# Refining a minibinder against dimethylamine corrinoid protein 3

The target was dimethylamine corrinoid protein 3. Its binding site was mostly helical, with hydrophobic patches bordered by charged side chains.

Target sequence: MTDEKNIVNEICNSLINIDEDIFINNVKKALDLHIDPAVIIDEGIIRALRTVGEKFESGEFFLADLVGAAEPAQKVMKELLEPELKNKSDKTKSKGKIVLGTVQGDIHSIGKNIVAAMLFAAGFEVINLGENVPAKDFVNKAKEIEADIVAASALLTTTLPGQRQIVETLQAEGLRSQAKTMFGGAPCTAEWVEEIGGDGYAENAIEAVRVAHRLLGLKEKGMDE

Starting 92-residue minibinder: NSESEEELQEKFREMFKELRELMEKYKDKDDEESREELREELKEILKKFLPGDYYEDFADIIMYQLDIIGDLEIVFYLFIIFMVFVFLELNQ

A model of the two together, with the target as the first chain:
């Protein structure tokens, strides 16, 4: 109890001080002591970010200081705390594995990264391949991890055919029974997705979460009620 | 160069302040009317600072995460982490 409160305060203070190595080691130590990951997040990380944010707002800290705190906080959340949360608090297992990327010839990332964050927050395991991803790479990764969904955005009319190529490559490799497809991006339409033999169309990040649940036969929060 | 960096910092600081003040206004409110008001005010703030139509997507992310997590302060700081990366990407 006293040791637990001390280490959580050290997590908070080390993040405020932008001492990345100390911060990461303190989180590892707290996990070794079996401190609830929710407490580490709320009383360690969020409390620290509140203080860093106040110092940034006042002018005491600069953007570089925000980056210096945000990067280690994100790393710790992803690499150390999320695994522990799934092991201890996950009453439902991972909802499914999703391979996500932007099609070949397309370098836009912001909308896809928002979709990735939303799917991750909703409980899906997301493998983000990045941008300019050939159809074969989507399919190879999906085969490797036994992905439930292959999701691809195309933000240009000229890159839209990359989505068709993903469907065709999945068919050619005999993977259509394993993996559903979900497509989005500004030029993408439900009619296009139907035309290419895709499974789901997502207009935006919220719809991407709803479509992912539907494609895998999962319940949504009150949607059909 | 230093003026460009100073201008970027001021813009981000102004956005941060407006989002934090919005968070404080709504953090203990969970009724449907308050949620709709939060969504609209959030869009207005983000529109000032983000190019194109990204402000609608970002507002939708925040509102969705609030539905799942239920704690606006947590959602706000997770969103700030995300926004740091967005701002860095947009200014490359």
């Amino acid at each position: 109890m006293t040791d637990e409160k001390n280490i959580v305060n050290e997590i908070c203070n080390s993040l405020i001080n932008i001492d990345e190595d100390i911060f990461i080691n303190n989180v590892k130590k707290a996990l070794d002591l079996h401190i609830d990951p929710a407490v580490i997040i709320d009383e360690g990380i969020i409390r620290a970010l509140r203080t860093v944010g106040e110092k940034f707002e006042s002018g005491e800290f600069f953007l570089a200081d925000l980056v210096g705190a945000a990067e280690p906080a994100q790393k710790v959340m992803k690499e150390l705390l999320e695994p522990e949360l799934k092991n201890k608090s996950d009453k439902t297992k991972s909802k499914g594995k999703i391979v996500l990327g932007t099609v070949q010839g397309d370098i836009h990332s912001i909308g896809k990264n928002i979709v990735a964050a939303m799917l991750f927050a909703a409980g899906f395991e997301v493998i983000n391949l990045g941008e300019n991803v050939p159809a074969k790479d989507f399919v190879n990764k999906a085969k490797e991890i036994e992905a439930d969904i292959v999701a691809a955005s195309a933000l240009l009319t000229t890159t839209l055919p990359g989505q068709r190529q993903i469907v065709e490559t999945l068919q050619a490799e005999g993977l259509r029974s394993q993996a559903k497809t979900m497509f989005g991006g500004a030029p993408c339409t439900a009619e296009w997705v139907e035309e290419i033999g895709g499974d789901g169309y997502a207009e935006n990040a919220i719809e991407a979460v709803r479509v992912a649940h539907r494609l895998l036969g999962l319940k949504e929060k009150g949607m059909d009620e | 160069n230093s003026e460009s960096e100073e201008e970027l910092q001021e813009k981000f600081r102004e956005m941060f302040k407006e989002l934090r003040e919005l968070m404080e206004k709504y953090k203990d409110k969970d009724d449907e009317e308050s949620r709709e008001e939060l969504r609209e005010e959030l869009k207005e703030i983000l529109k000032k600072f983000l190019p194109g139509d990204y402000y609608e997507d970002f507002a939708d992310i925040i509102m969705y995460q609030l539905d799942i997590i239920g704690d606006l302060e947590i959602v706000f700081y997770l969103f700030i982490i995300f926004m740091v990366f967005v701002f860095l990407e947009l200014n490359q």

The binder's first helix lay against target Phe56, Glu57 and Leu63, its third against target Met118, Ala121 and Ala122, and its fourth along a surface including target Ile46, Arg50 and Gln74. All structures and outcomes here were computed, and none was confirmed by experiment. Each candidate was made from and compared with the best design so far, called the reference.

## Y77L

The Y77L mutant was classified as reducing predicted affinity. Binder Tyr77 had rested against target Ile46, Leu49 and Arg50, and the candidate could not be placed reliably on the target. Leucine may have been too small to replace the aromatic ring across this patch. The starting design remained the reference.

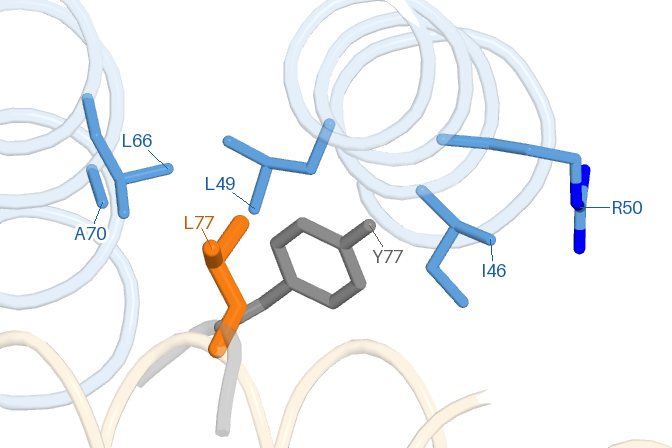
Y77L near target Ile46, Leu49 and Arg50, with the old side chain gray, the new one orange and target residues blue. Each close-up shows one of several predicted models, with close polar atoms joined by dashes; the discussion ignores those that don't recur across predictions.

## Q9R and K17H

Our calculations indicated that Q9R with K17H disfavored complex formation. Binder Gln9 had touched target Phe62 and Leu63 and hydrogen-bonded to the latter's backbone, while binder Lys17 lay against target Glu57. No dependable pose emerged. Arginine's bulk or the loss of lysine's charge could have been responsible, and both changes were dropped.

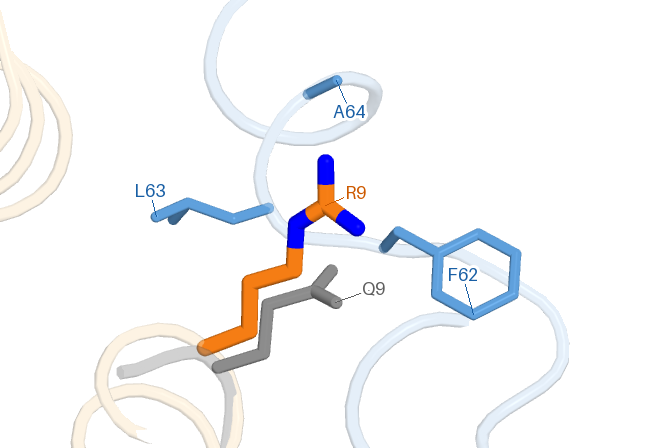
Q9R overlaid on the reference pose, beside target Phe62 and Leu63.

## F16Y

The F16Y variant was predicted to bind the target far better. Like phenylalanine before it, binder Tyr16 sat against target Gly53, Phe56 and Glu57, so these contacts did not explain the gain. The added hydroxyl may have suited the polar edge of the patch while the ring preserved the packing. This candidate became the reference.

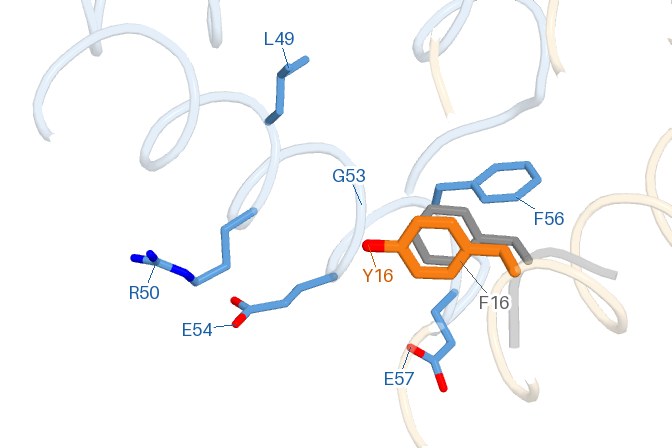
F16Y beside target Gly53, Phe56 and Glu57.

## Q9I and R13I

Q9I with R13I was classified as strongly affinity-reducing in the prediction. Binder Gln9 had hydrogen-bonded to the target backbone at Leu63, and binder Arg13 had done so at target Phe56 and Phe61. Isoleucine side chains cannot form such bonds, which may explain why no reliable complex was found. Neither change was kept.

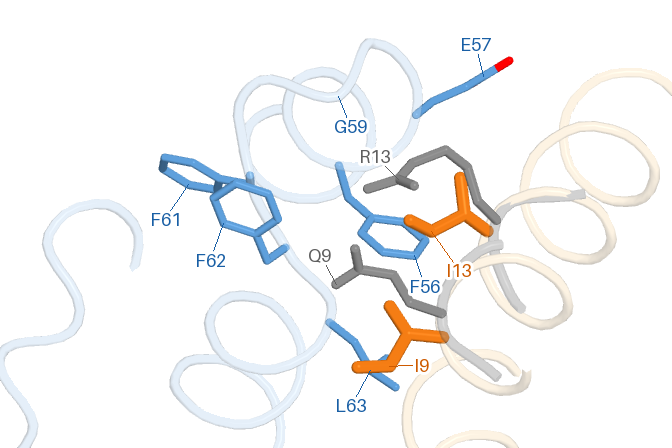
Q9I and R13I overlaid on the reference pose, near target Phe56, Phe61 and Leu63.

## E89F

The calculations indicated that E89F strongly disfavored complex formation. Binder Glu89, in the fourth helix, had made no persistent target contact, and the candidate's placement was uncertain. The contacts therefore offered no explanation, showing that a seemingly idle position could still matter. Glutamate stayed.

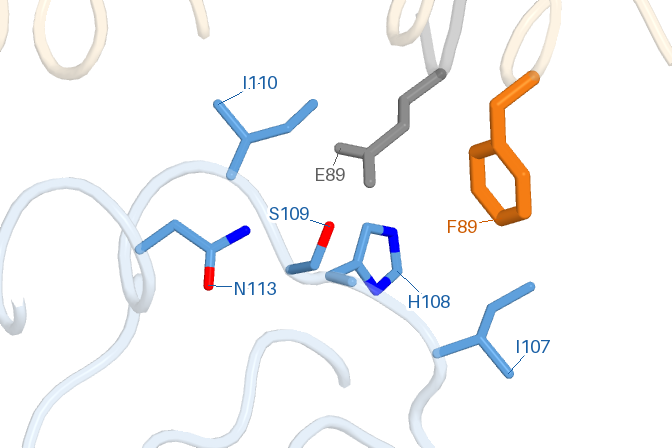
E89F near target Ile107, Ile110 and Asn113.

## R13M and F58Y

The variant with R13M and F58Y was expected to bind worse. Binder Met13 still lay against target Phe56 and Glu57 but lacked arginine's hydrogen bonds to the backbone, a plausible cost. Binder position 58 went from grazing target Ile110 to grazing Met118. The binder also shifted, and its Ile81 left target Ala70. The pair was discarded.

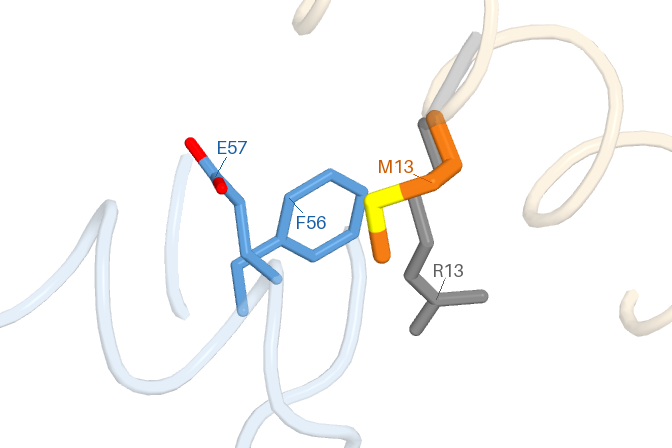
R13M beside target Phe56 and Glu57, with the old binder overlaid on the new pose.

## Y16E and F82Y

For Y16E with F82Y, the computed classification was strongly affinity-reducing. Binder Tyr16 had covered target Gly53, Phe56 and Glu57, while binder Phe82 met target Asn113 and Ile114. The candidate had no trustworthy pose. Replacing a ring with a negative charge beside target Glu57 was a likely liability, although F82Y could have contributed. The reference was unchanged.

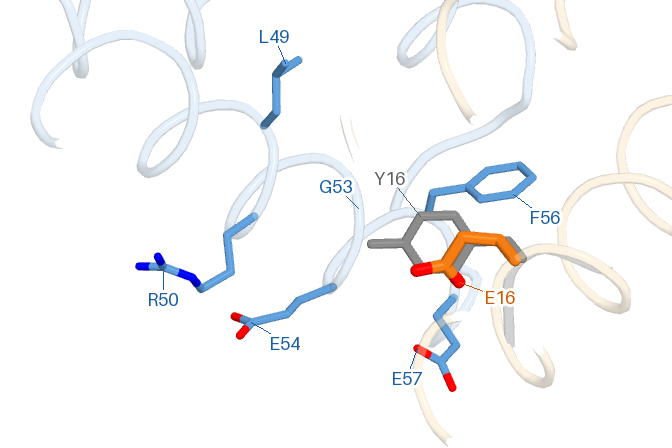
Y16E overlaid on the reference pose, near target Gly53, Phe56 and Glu57.

## Q9M and E73Y

Our calculations indicated that Q9M with E73Y made complex formation much less favorable. Binder Glu73 had touched target Ile46 and formed a salt bridge with target Arg50. Tyrosine lacks that charge, and methionine lacks the amide of binder Gln9. Either loss could have mattered, but the new arrangement was unresolved. Both changes were rejected.

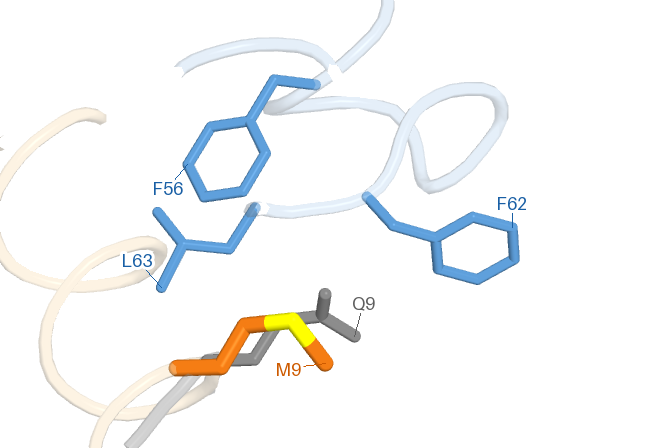
Q9M overlaid on the reference pose, near target Phe56, Phe62 and Leu63.

## Q9I and I61W

The variant with Q9I and I61W was predicted to bind far worse. Binder Ile9 still touched target Leu63 but lost the hydrogen bond and the contact with target Phe62. Binder Trp61 met target Met118 and Ala121, whereas isoleucine had met Ile114. Binder Leu8 also left target Leu63, and binder Arg13 lost its bond to target Phe61, suggesting a loosened first helix. Neither change was retained.

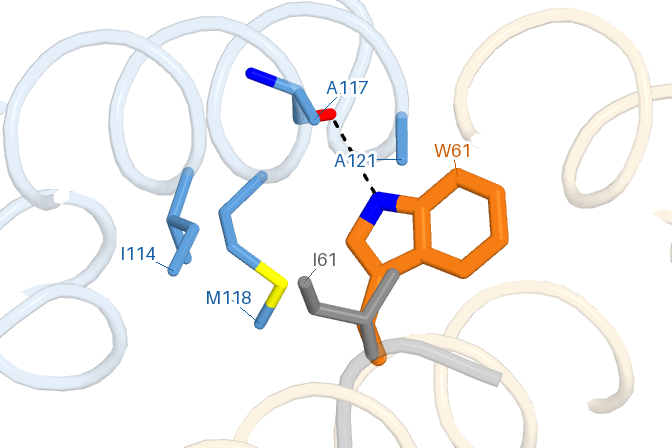
I61W among target Ile114, Met118 and Ala121.

## Q9N and K17T

Q9N with K17T was classified as enhancing predicted affinity. Binder Asn9 kept the contact with target Phe62 and the hydrogen bond to the backbone of target Leu63. Binder Thr17 touched target Glu57, as lysine had, and added a hydrogen bond, while binder Val84 reached target Leu63. Shorter polar side chains apparently fitted here, though neither change could be credited alone. Both joined F16Y in the reference.

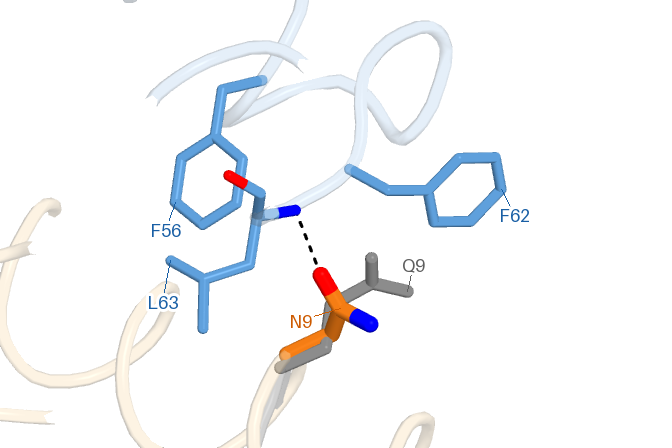
Q9N near target Phe62 and Leu63, with the old binder overlaid on the new pose.

## Y64N and I69F

The calculations indicated that Y64N with I69F was roughly neutral toward complex formation. Binder Tyr64 had rested on target Ala122 and Gly123, whereas asparagine only brushed target Lys221. Binder position 69 lost its faint contacts with target Leu85 and Lys88, and binder Ile68 left target Leu85. These contacts may have contributed little, or the changes offset each other. The reference stood.

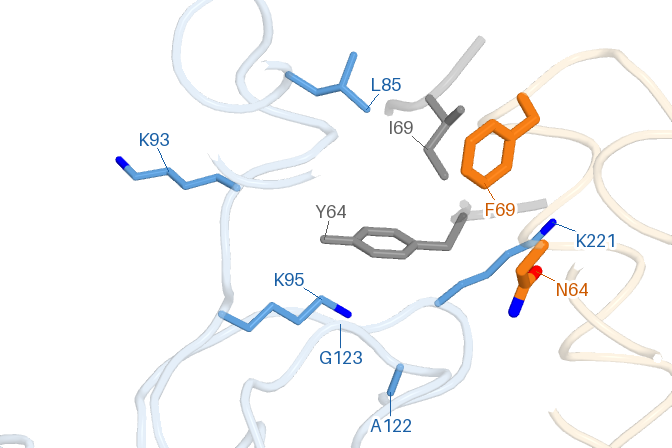
Y64N and I69F near target Leu85, Ala122, Gly123 and Lys221.

## R13V and E89I

The variant with R13V and E89I was expected to bind much worse. Binder Val13 touched only target Phe56, losing target Glu57 and the hydrogen bonds to the backbone. Binder position 89 traded a marginal contact with target Ile114 for one with Ile107, and the pose moved. Losing arginine was again a plausible cause, though not an isolated one. The pair was dropped.

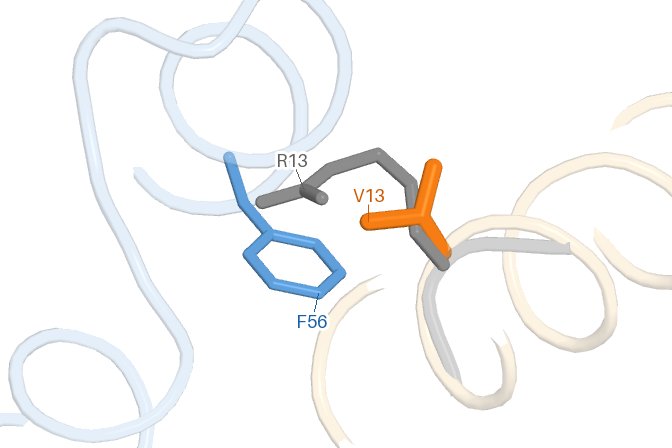
R13V beside target Phe56, with the old binder overlaid on the new pose.

## R20Y and F85R

The prediction classed R20Y with F85R as strongly affinity-reducing. Binder Arg20 had formed a salt bridge with target Glu57, and binder Phe85 had nestled among target Ala70, Glu71, Gln74 and Ile114. No convincing complex emerged. Removing a charge pair or placing a charge in a partly hydrophobic site could each have hurt. Neither change was kept.

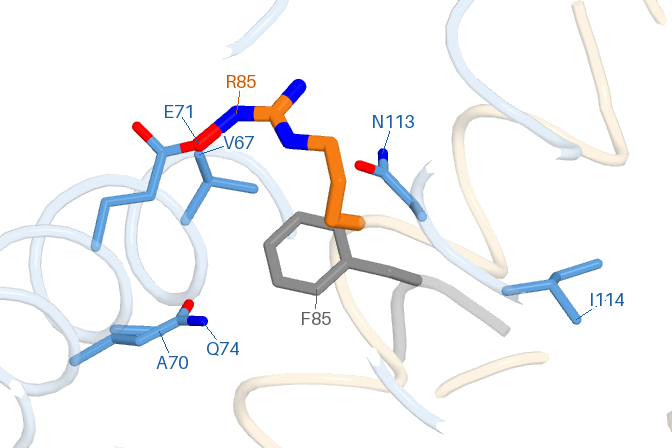
F85R near target Ala70, Glu71, Gln74 and Ile114.

## T17K and F82I

Our calculations indicated that T17K with F82I favored complex formation. The restored binder Lys17 touched target Glu57 without threonine's hydrogen bond. Binder Ile82 reached target Ala117 as well as Met118, which phenylalanine had already contacted.

Elsewhere, binder Tyr16 and Ile61 gained contacts with target Leu66 and Val209, respectively, and binder Tyr54 hydrogen-bonded to target Asn204. Binder Asn9 lost its hydrogen bond and its contact with target Phe62, and binder Phe12 left target Leu66. The smaller isoleucine may have let the helices settle differently, but it was not tested alone. This candidate became the reference.

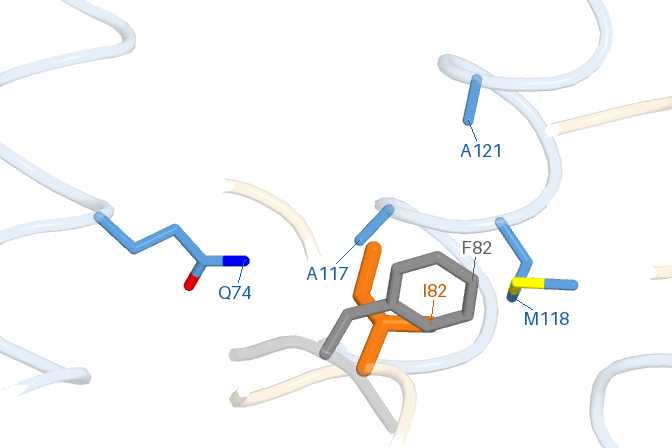
F82I beside target Ala117 and Met118.

## Y16R and I61W

The variant with Y16R and I61W was predicted to bind far worse. Binder Tyr16 had covered target Gly53, Phe56, Glu57 and Leu66, and binder Ile61 had fitted against target Ala121, Ala122 and Val209. The candidate could not be positioned with confidence. Arginine may have substituted poorly for the ring, or tryptophan may have been too bulky. The reference held.

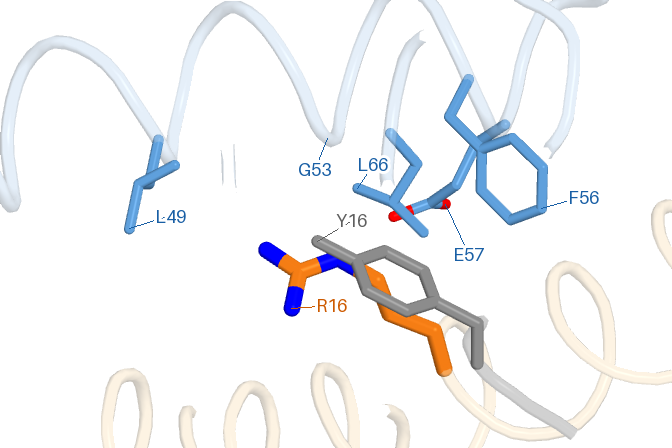
Y16R overlaid on the reference pose, near target Phe56, Glu57 and Leu66.

## F58L and F85L

F58L with F85L was classified as lowering computed affinity. Binder Leu58 kept the contact with target Met118, while binder Leu85 kept target Ile114 but lost Ile110. Binder Leu78 and Ile80 left target Gln74 and Ala70, respectively. Thinner packing along the fourth helix may have outweighed the contacts that binder Asn9 and Phe12 regained. Both phenylalanines stayed.

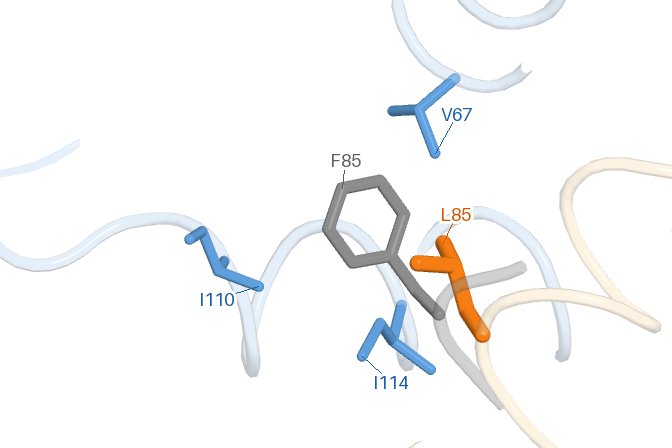
F85L near target Val67, Ile110 and Ile114.

## Y16T and Y64W

The calculations indicated that Y16T with Y64W strongly disfavored complex formation. Binder Tyr64 had lain against target Ala121, Ala122 and Gly123, and the new pose was too uncertain to interpret. Threonine probably could not span the surface that binder Tyr16 had covered around target Phe56, although the larger tryptophan could also have interfered. Both changes were discarded.

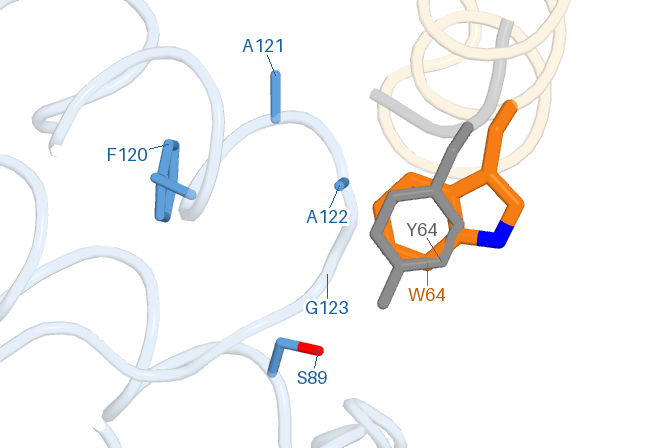
Y64W near target Ala121, Ala122 and Gly123.

## The resulting design

The best design was the candidate made with T17K and F82I. It differed from the start by Q9N, F16Y and F82I, had a confidently modelled interface, and was predicted to bind far better.

Final sequence: NSESEEELNEKFREMYKELRELMEKYKDKDDEESREELREELKEILKKFLPGDYYEDFADIIMYQLDIIGDLEIVFYLFIIIMVFVFLELNQ

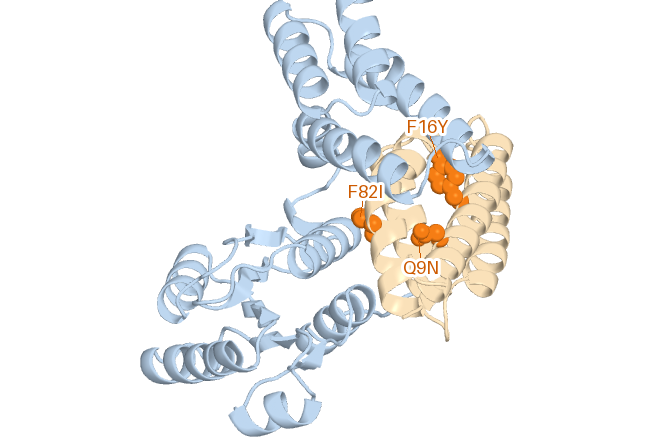
The final complex, with the target pale blue, the binder pale orange and side chains that differ from the start as orange spheres.

## What the predictions favored

On the binder's first helix, the predictions favored aromatic packing flanked by polar side chains. Tyrosine at position 16, against target Gly53, Phe56 and Glu57, gave the only gain traceable to a single change. Binder Arg13 bonded to the target backbone, and binder Arg20 paired with target Glu57. Improved designs had an amide at binder position 9, although its hydrogen bond was dispensable, and lysine or threonine at 17.

On the binder's fourth helix, they favored tyrosine at 77 against target Ile46 and Leu49, glutamate at 73 opposite target Arg50, isoleucine at 82 against target Ala117 and Met118, and phenylalanine at 85 against target Ile110 and Ile114. The binder's third helix added hydrophobic contacts through Phe58 and Ile61, while its Asp57 and the nearby Asp53, neither of them varied, paired with target Arg210.

The predictions argued against removing the binder's rings at 16, 77 or 85, giving up its charges at 13, 20 or 73, and placing tryptophan at 61 or a hydrophobic residue at 89. Apart from Y77L and E89F, these warnings came from paired changes, so they applied more firmly to the combinations than to any one residue.